The surface this nanobody covers is a stretch of short helices and adjoining loops, lined with charged, polar and aromatic side chains. It belongs to an HTH luxR-type domain-containing protein from Bacillales, and the sequence used may be just one domain of that protein.

The target: MKSDGKEYGLTKRELEILNLLSQGIRYKTIASKLYLSNGTVRNYASTLYDKLEVKNQEEAVQKARDTGLLS

The starting nanobody: QVQLQESGGGLVQPGGSLRLSCAASGSISSEDPVGWYRQAPGKQREPVAISFPGGNTDYAEPVKGRFTISRDNAQNKVYLQMNSLKPEDTAVYYCWLDSYRTYSDSWGQGTQVTVSS

Predicted starting complex, target first:
């Protein structure tokens, strides 16, 4: 069962980045795929961790699996 | 559905300053990344400055130390203060919003900045 992330305040781009992180895709590759800088991807990641109330990527991915945020 | 309108562009001499403003027709949430992109003739549109929820910012390397982004969520406005302008900064500057409310990107129509003697 999947969620669109609105209960956490996730934007479409933030959810897209969360999905890529959950697939084990590195920040540099995410930046290349989305035409963003590495710094921008890190700031997106930090923002979505804050919105999910987690501390790191591993917790973010686990919370996303537990709540159905992953596509 | 959020409509963005840029202003403040124009012609300026090298070393000069400009302040761009972006007004949004709808609410800009504190949850929304907002920022500025630019597109120079013959080049791809590139990010210039992005303000993230929580106060983190990212600037393109060529503008670090010269440009400052700020946001006024209460007035639905985003600003870009551009100092020490160089001819290389000549471009159309676009306001951009990653809208939580509409779940989509929003773009302004652009404002021209020209830096020339």
């Amino acid at each position: 069962m999947k969620s669109d992330g609105k209960e956490y305040g996730l934007t479409k781009r933030e959810l897209e980045i969360l999905n890529l992180l959950s697939q084990g895709i590195r920040y540099k590759t995410i930046a290349s795929k989305l035409y963003l800088s590495n710094g921008t991807v890190r700031n997106y990641a930090s923002t979505l961790y804050d919105k999910l109330e987690v501390k790191n990527q591993e917790e973010a991915v686990q919370k996303a699996r537990d709540t159905g945020l992953l596509s | 559905q959020v409509q963005l309108q840029e202003s403040g562009g124009g012609l300026v001499q090298p070393g000069g300053s400009l302040r761009l403003s972006c007004a949004a027709s709808g609410s800009i949430s504190s949850e929304d990344p907002v920022g500025w992109y630019r597109q120079a003739p013959g080049k791809q549109r590139e990010p210039v400055a992005i303000s993230f929820p929580g106060g983190n910012t990212d600037y393109a390397e060529p503008v670090k130390g010269r440009f400052t982004i700020s946001r006024d969520n209460a007035q639905n406005k985003v600003y870009l203060q551009m100092n020490s302008l160089k001819p290389e900064d000549t471009a159309v500057y676009y306001c951009w919003l990653d809208s939580y409310r509409t779940y989509s990107d929003s773009w302004g129509q652009g404002t021209q900045v020209t830096v020339s003697s």

Numbering runs sequentially along each chain, not by an antibody scheme. Structures and outcomes alike are computed, not measured: each gain or loss reflects how a structure predictor rates the variant's interface. Every round modifies the incumbent, the top-ranked design at that point. Initially this is the starting nanobody, which the prediction cannot place reliably on the target.

The first round changes the binder's Asp58 to Asn in CDR2 and Asp98 to Leu in CDR3, and the variant ranks worse. Two negative charges are gone, but the nanobody still has no trustworthy placement, so contacts offer no explanation.

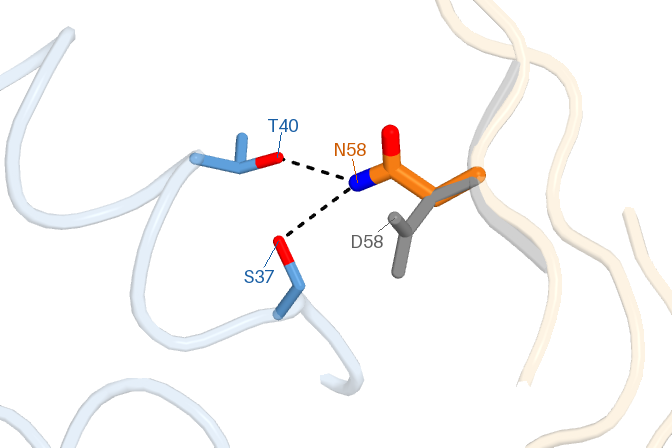
An overlay shows Asp58 to Asn near the target's Ser37 and Thr40, with the old side chain gray, the new one orange and target residues blue. Only one of the repeated predictions is pictured each time, with dashes for its possible hydrogen bonds; the discussion ignores those that don't recur across predictions.

Changing only Asp98 to Gly gives a design expected to be a weaker binder. Glycine removes the side chain and frees the backbone, and the docking remains uncertain.

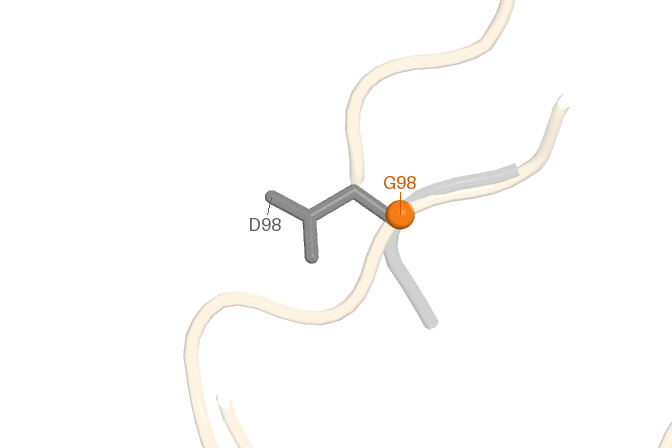
An overlay shows Asp98 to Gly, with no target residue close enough to draw.

Next comes Tyr103 to Asp in CDR3, which ranks worse. A broad aromatic ring gives way to a short acid, with no dependable contacts for either.

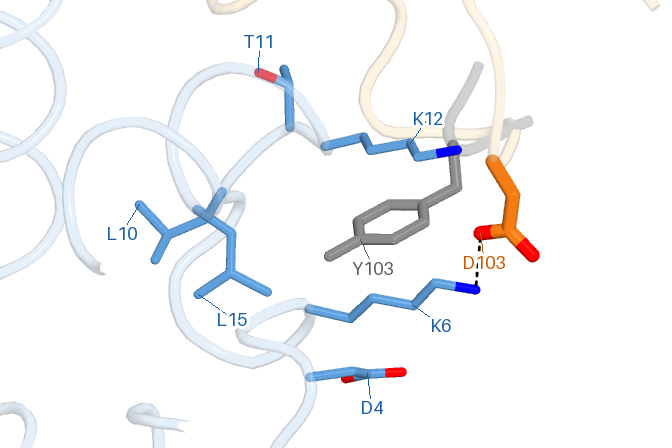
Tyr103 to Asp is shown with the target's Asp4, Lys6, Thr11 and Lys12.

Glu31 to Tyr in CDR1, Thr57 to Met in CDR2 and Asp98 to Ile are tried together, and the result is expected to be a weaker binder. All three add hydrophobic surface, yet no defined interface emerges.

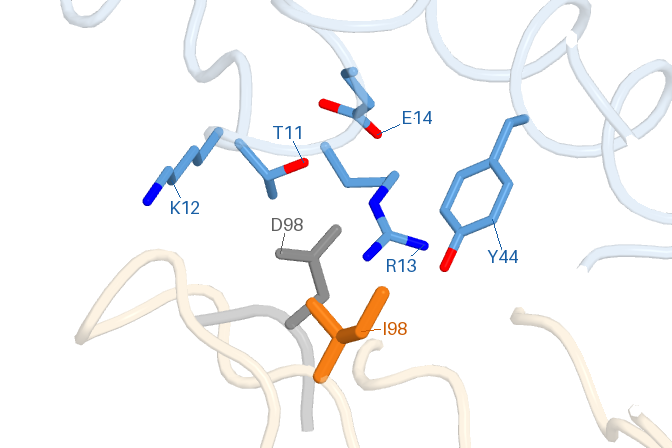
Asp98 to Ile is shown with the target's Thr11, Arg13, Glu14 and Tyr44.

With Phe52 to Tyr in CDR2 and Asp98 to Tyr, the design ranks worse. Tyrosines are common in antibody binding sites, but this pair leaves the nanobody's position unresolved.

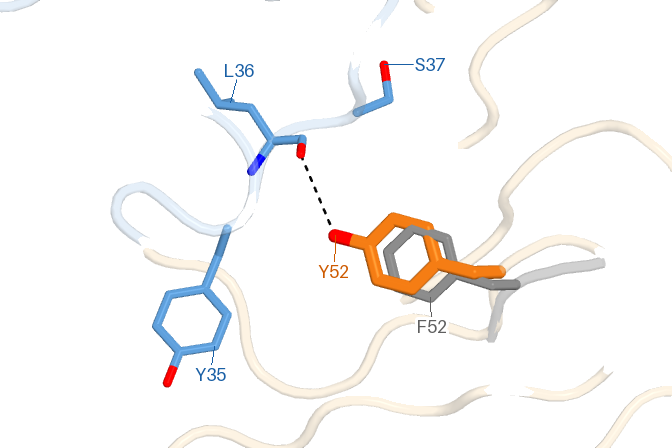
An overlay shows Phe52 to Tyr near the target's Tyr35, Leu36 and Ser37.

Pro53 to Gln, alone in CDR2, is expected to make a weaker binder. Losing proline may loosen the loop, though there is no credible complex to check that against.

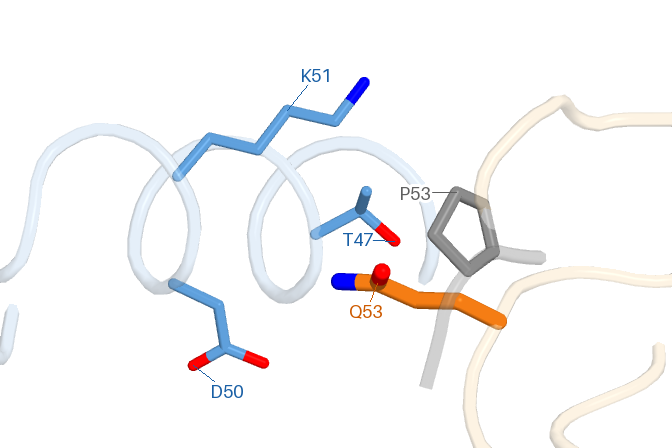
Pro53 to Gln is shown with the target's Thr47, Asp50 and Lys51.

The following round takes Phe52 to Leu and ranks worse. The side chain stays hydrophobic but loses its flat ring, and the binding mode is still undefined.

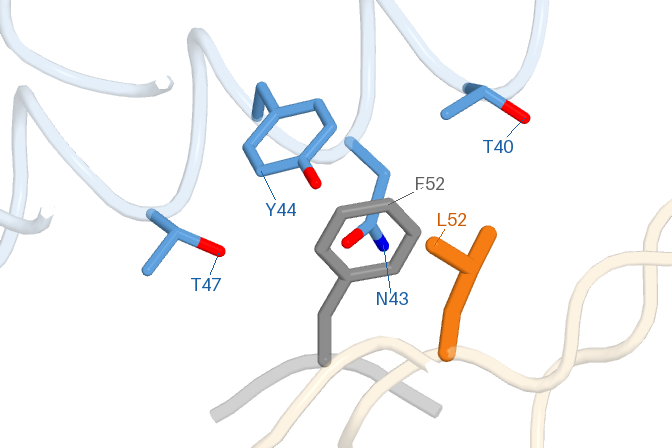
Phe52 to Leu is shown with the target's Thr40, Asn43, Tyr44 and Thr47.

Pairing Pro53 to Asp with Tyr100 to Asn in CDR3 yields a variant expected to be a weaker binder. Both changes replace a ring with a small polar group, and their effects cannot be separated.

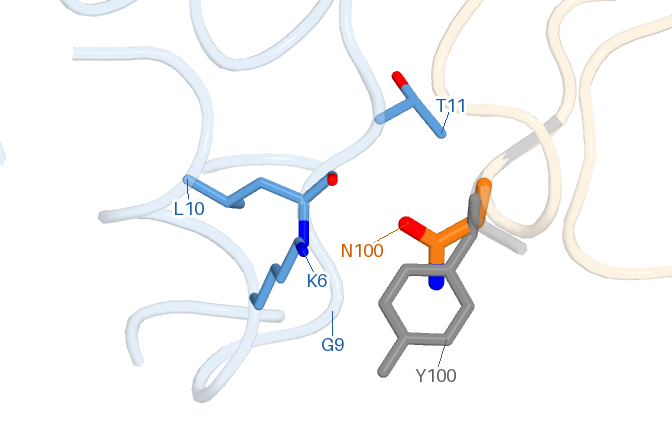
Tyr100 to Asn is shown with the target's Lys6, Gly9, Leu10 and Thr11.

Asp32 to Gly in CDR1, combined with Phe52 to Val and Asn56 to Met in CDR2, ranks worse. The placement is again too uncertain to say which change is responsible.

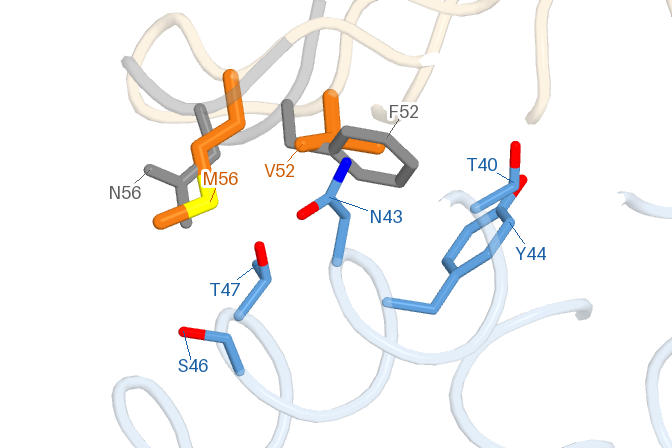
Phe52 to Val and Asn56 to Met are shown with the target's Asn43, Tyr44, Ser46 and Thr47.

After Pro33 to Ala in CDR1, the nanobody is expected to be a weaker binder. Alanine relaxes a backbone constraint without adding a polar group, and no reliable contacts appear.

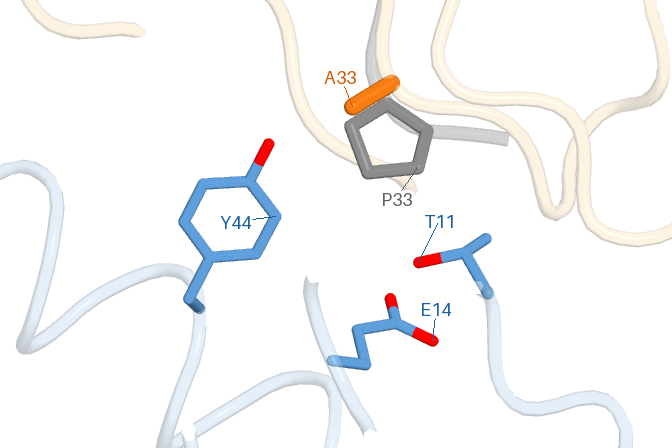
Pro33 to Ala is shown with the target's Thr11, Glu14 and Tyr44.

Changing Tyr103 to Arg leaves the ranking about level. This variant does have readable contacts: the arginine lies against the target's Lys6 and hydrogen-bonds to the backbone of its Leu10. They bring no clear advantage, so Tyr103 stays.

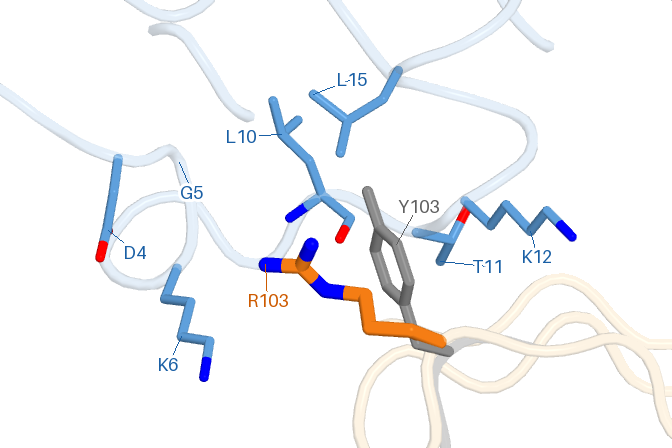
Tyr103 to Arg is shown with the target's Asp4, Lys6, Leu10 and Thr11.

Phe52 to Ile, Asp98 to Ser and Tyr103 to Leu together rank worse. Two aromatic rings and a charge are removed, and the model finds no convincing fit. The starting nanobody is still the incumbent.

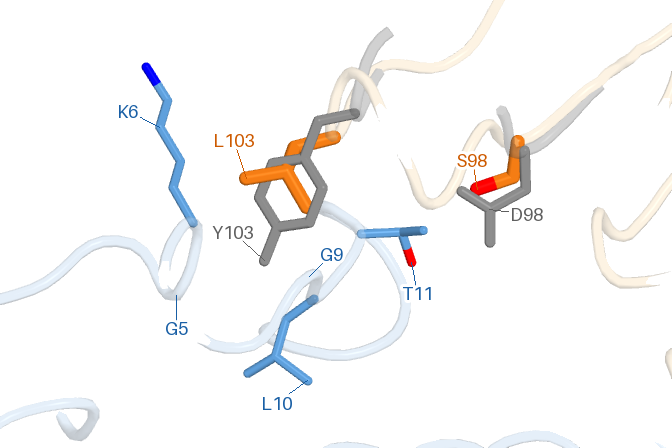
An overlay shows Tyr103 to Leu and Asp98 to Ser near the target's Lys6, Gly9, Leu10 and Thr11.

The next round combines Asn56 to Lys with Asp98 to Glu, and the design is expected to be a far stronger binder. The nanobody now sits in a well-defined position. Its Lys56 forms a salt bridge with the target's Asp50 and rests against Ser46 and Thr47. Its Glu98 touches and hydrogen-bonds to the target's Thr11 and Tyr44, and also accepts a hydrogen bond from the backbone of Arg13.

Glutamate keeps aspartate's charge but is one methylene longer, which plausibly brings those donors within reach, while lysine offers a flexible positive partner for an exposed acid. The changes arrive together, so neither can claim the gain alone. Both are carried forward in the new incumbent.

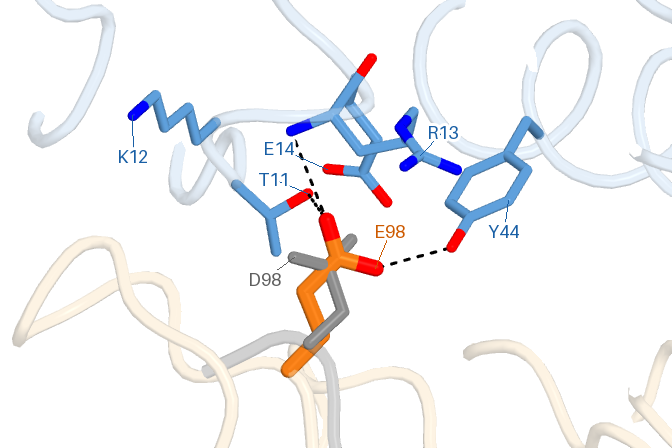
Asp98 to Glu is shown with the target's Thr11, Lys12, Arg13, Glu14 and Tyr44.

On that background, Glu31 to Lys ranks better and is kept. The binder's Glu31 lay against the target's Lys51 and hydrogen-bonded to it through its own backbone; Lys31 retains only the backbone bond. Elsewhere, the binder's Lys56 gains a hydrogen bond to the target's Ser46 and leaves Thr47, while Glu98 loses its close packing with Tyr44. These contacts do not really explain the gain, and simple charge pairing with Lys51 would have favored the glutamate.

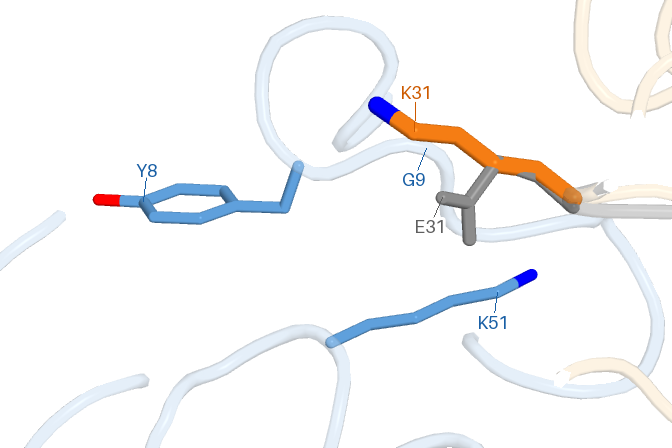
Glu31 to Lys is shown with the target's Tyr8, Gly9 and Lys51.

Pro33 to Asn, Asp58 to Gln and Tyr100 to Phe then give a design expected to be a stronger binder, and it becomes the incumbent. Where Pro33 leaned on the target's Thr11, Asn33 donates a hydrogen bond to Glu14, something proline cannot do. Gln58 keeps the aspartate's contact with the target's Gly39 and Thr40, but trades hydrogen bonds to Ser37 and Thr40 for a bond to Asn43. Phe100 covers the target's Gly9 and Thr11 as the tyrosine did, suggesting the hydroxyl is dispensable.

Meanwhile the binder's Glu98 settles back against Tyr44 but loses its bond to the Arg13 backbone, and Lys56 gives up its contact with Asn43 and its bond to Ser46. The new amides may suit their polar neighbors better, but the gain belongs to the three changes as a set.

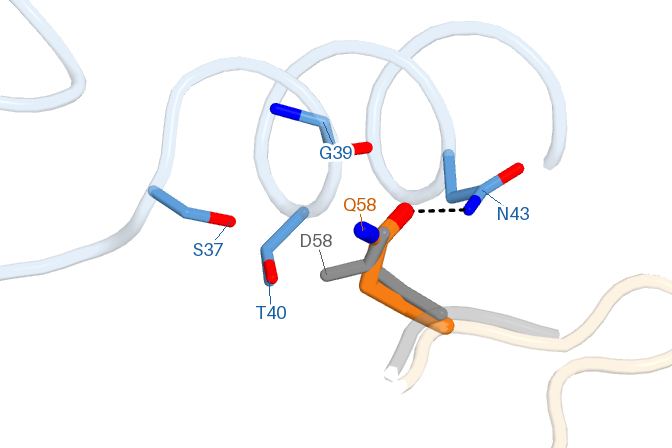
Asp58 to Gln is shown with the target's Ser37, Gly39, Thr40 and Asn43.

Lys31 to Tyr with Glu98 to Leu ranks far worse, and both are discarded. The nanobody can no longer be placed reliably. Lys31 had been touching the target's Lys51 and bonding to it through the backbone, which tyrosine could in principle also do. Leucine, however, cannot replace the hydrogen bonds from Glu98 to the target's Thr11 and Tyr44. That makes position 98 the likelier cause, though the round does not isolate it.

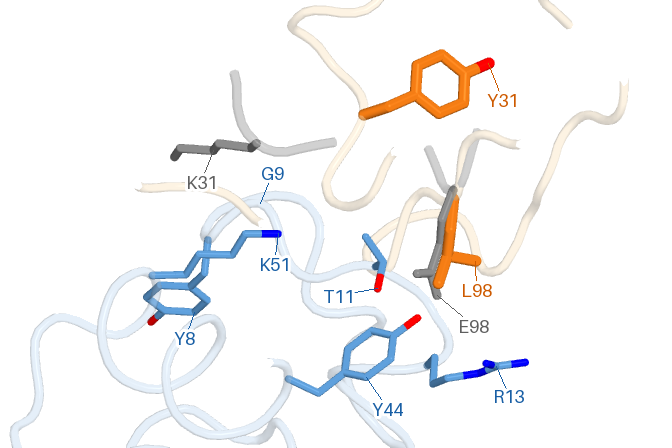
An overlay shows Glu98 to Leu and Lys31 to Tyr with the target's Thr11, Arg13, Tyr44 and Lys51.

With Phe52 to Asn alone, the design is expected to be a far weaker binder, and the incumbent stands. The phenyl ring had nestled against the target's Asn43 and Tyr44; without it, the whole placement becomes uncertain. A small amide presumably cannot supply the same broad nonpolar face. Leucine here also ranked worse on the starting background, consistent with a preference for the ring.

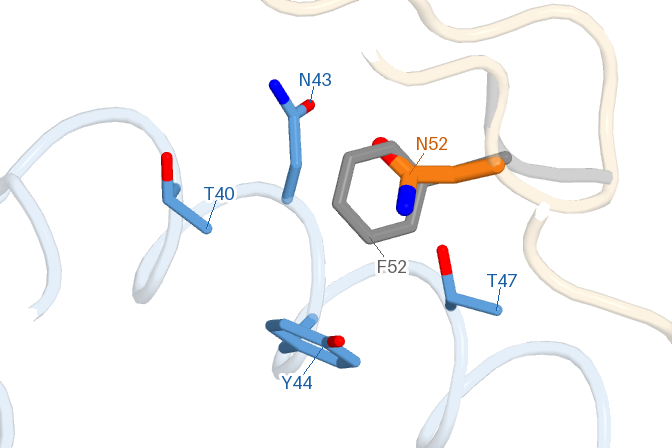
An overlay shows Phe52 to Asn with the target's Thr40, Asn43, Tyr44 and Thr47.

The best design overall therefore carries Glu31 to Lys, Pro33 to Asn, Asn56 to Lys, Asp58 to Gln, Asp98 to Glu and Tyr100 to Phe. It ranks far better than the start, and its predicted interface is well defined.

Its sequence: QVQLQESGGGLVQPGGSLRLSCAASGSISSKDNVGWYRQAPGKQREPVAISFPGGKTQYAEPVKGRFTISRDNAQNKVYLQMNSLKPEDTAVYYCWLESFRTYSDSWGQGTQVTVSS

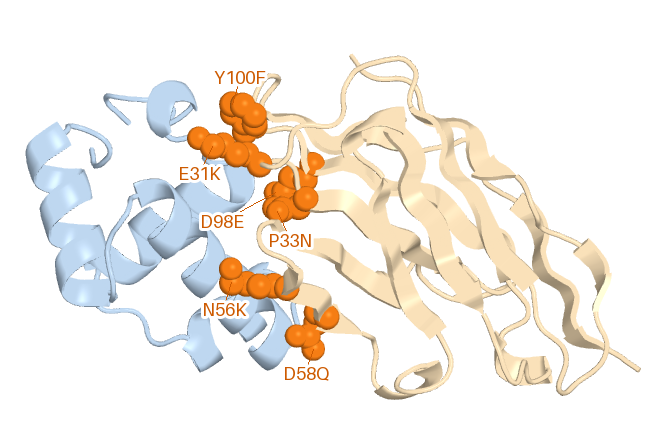
The final complex is shown with the target pale blue, the binder pale orange and the side chains that differ from the start as orange spheres.

For this target, the predictions favor long charged side chains flanking an aromatic contact. The binder's Glu98 reaches the hydroxyls of the target's Thr11 and Tyr44, Lys56 pairs with the target's Asp50, and Phe52 lies against its Asn43 and Tyr44. In support, the favored design has amides at binder positions 33 and 58, bonding to the target's Glu14 and Asn43, and a ring at 100 over Gly9 and Thr11. Its unchanged Pro53 meets the target's Thr47, and Tyr103 lies along Asp4, Lys6, Thr11 and Lys12. Binder residues 31, 57 and 101 use their backbones to bond to the target's Lys51, Asn43 and Lys6, respectively, with lysine preferred over glutamate at 31 for reasons that remain unclear.

The predictions argue most directly against a small polar residue at 52. They also disfavor hydrophobic or very small residues at 98, although most of those came with other changes. Replacing Pro53 or putting an acid at 103 ranked worse too, but those are softer warnings, drawn from designs that could not be reliably placed.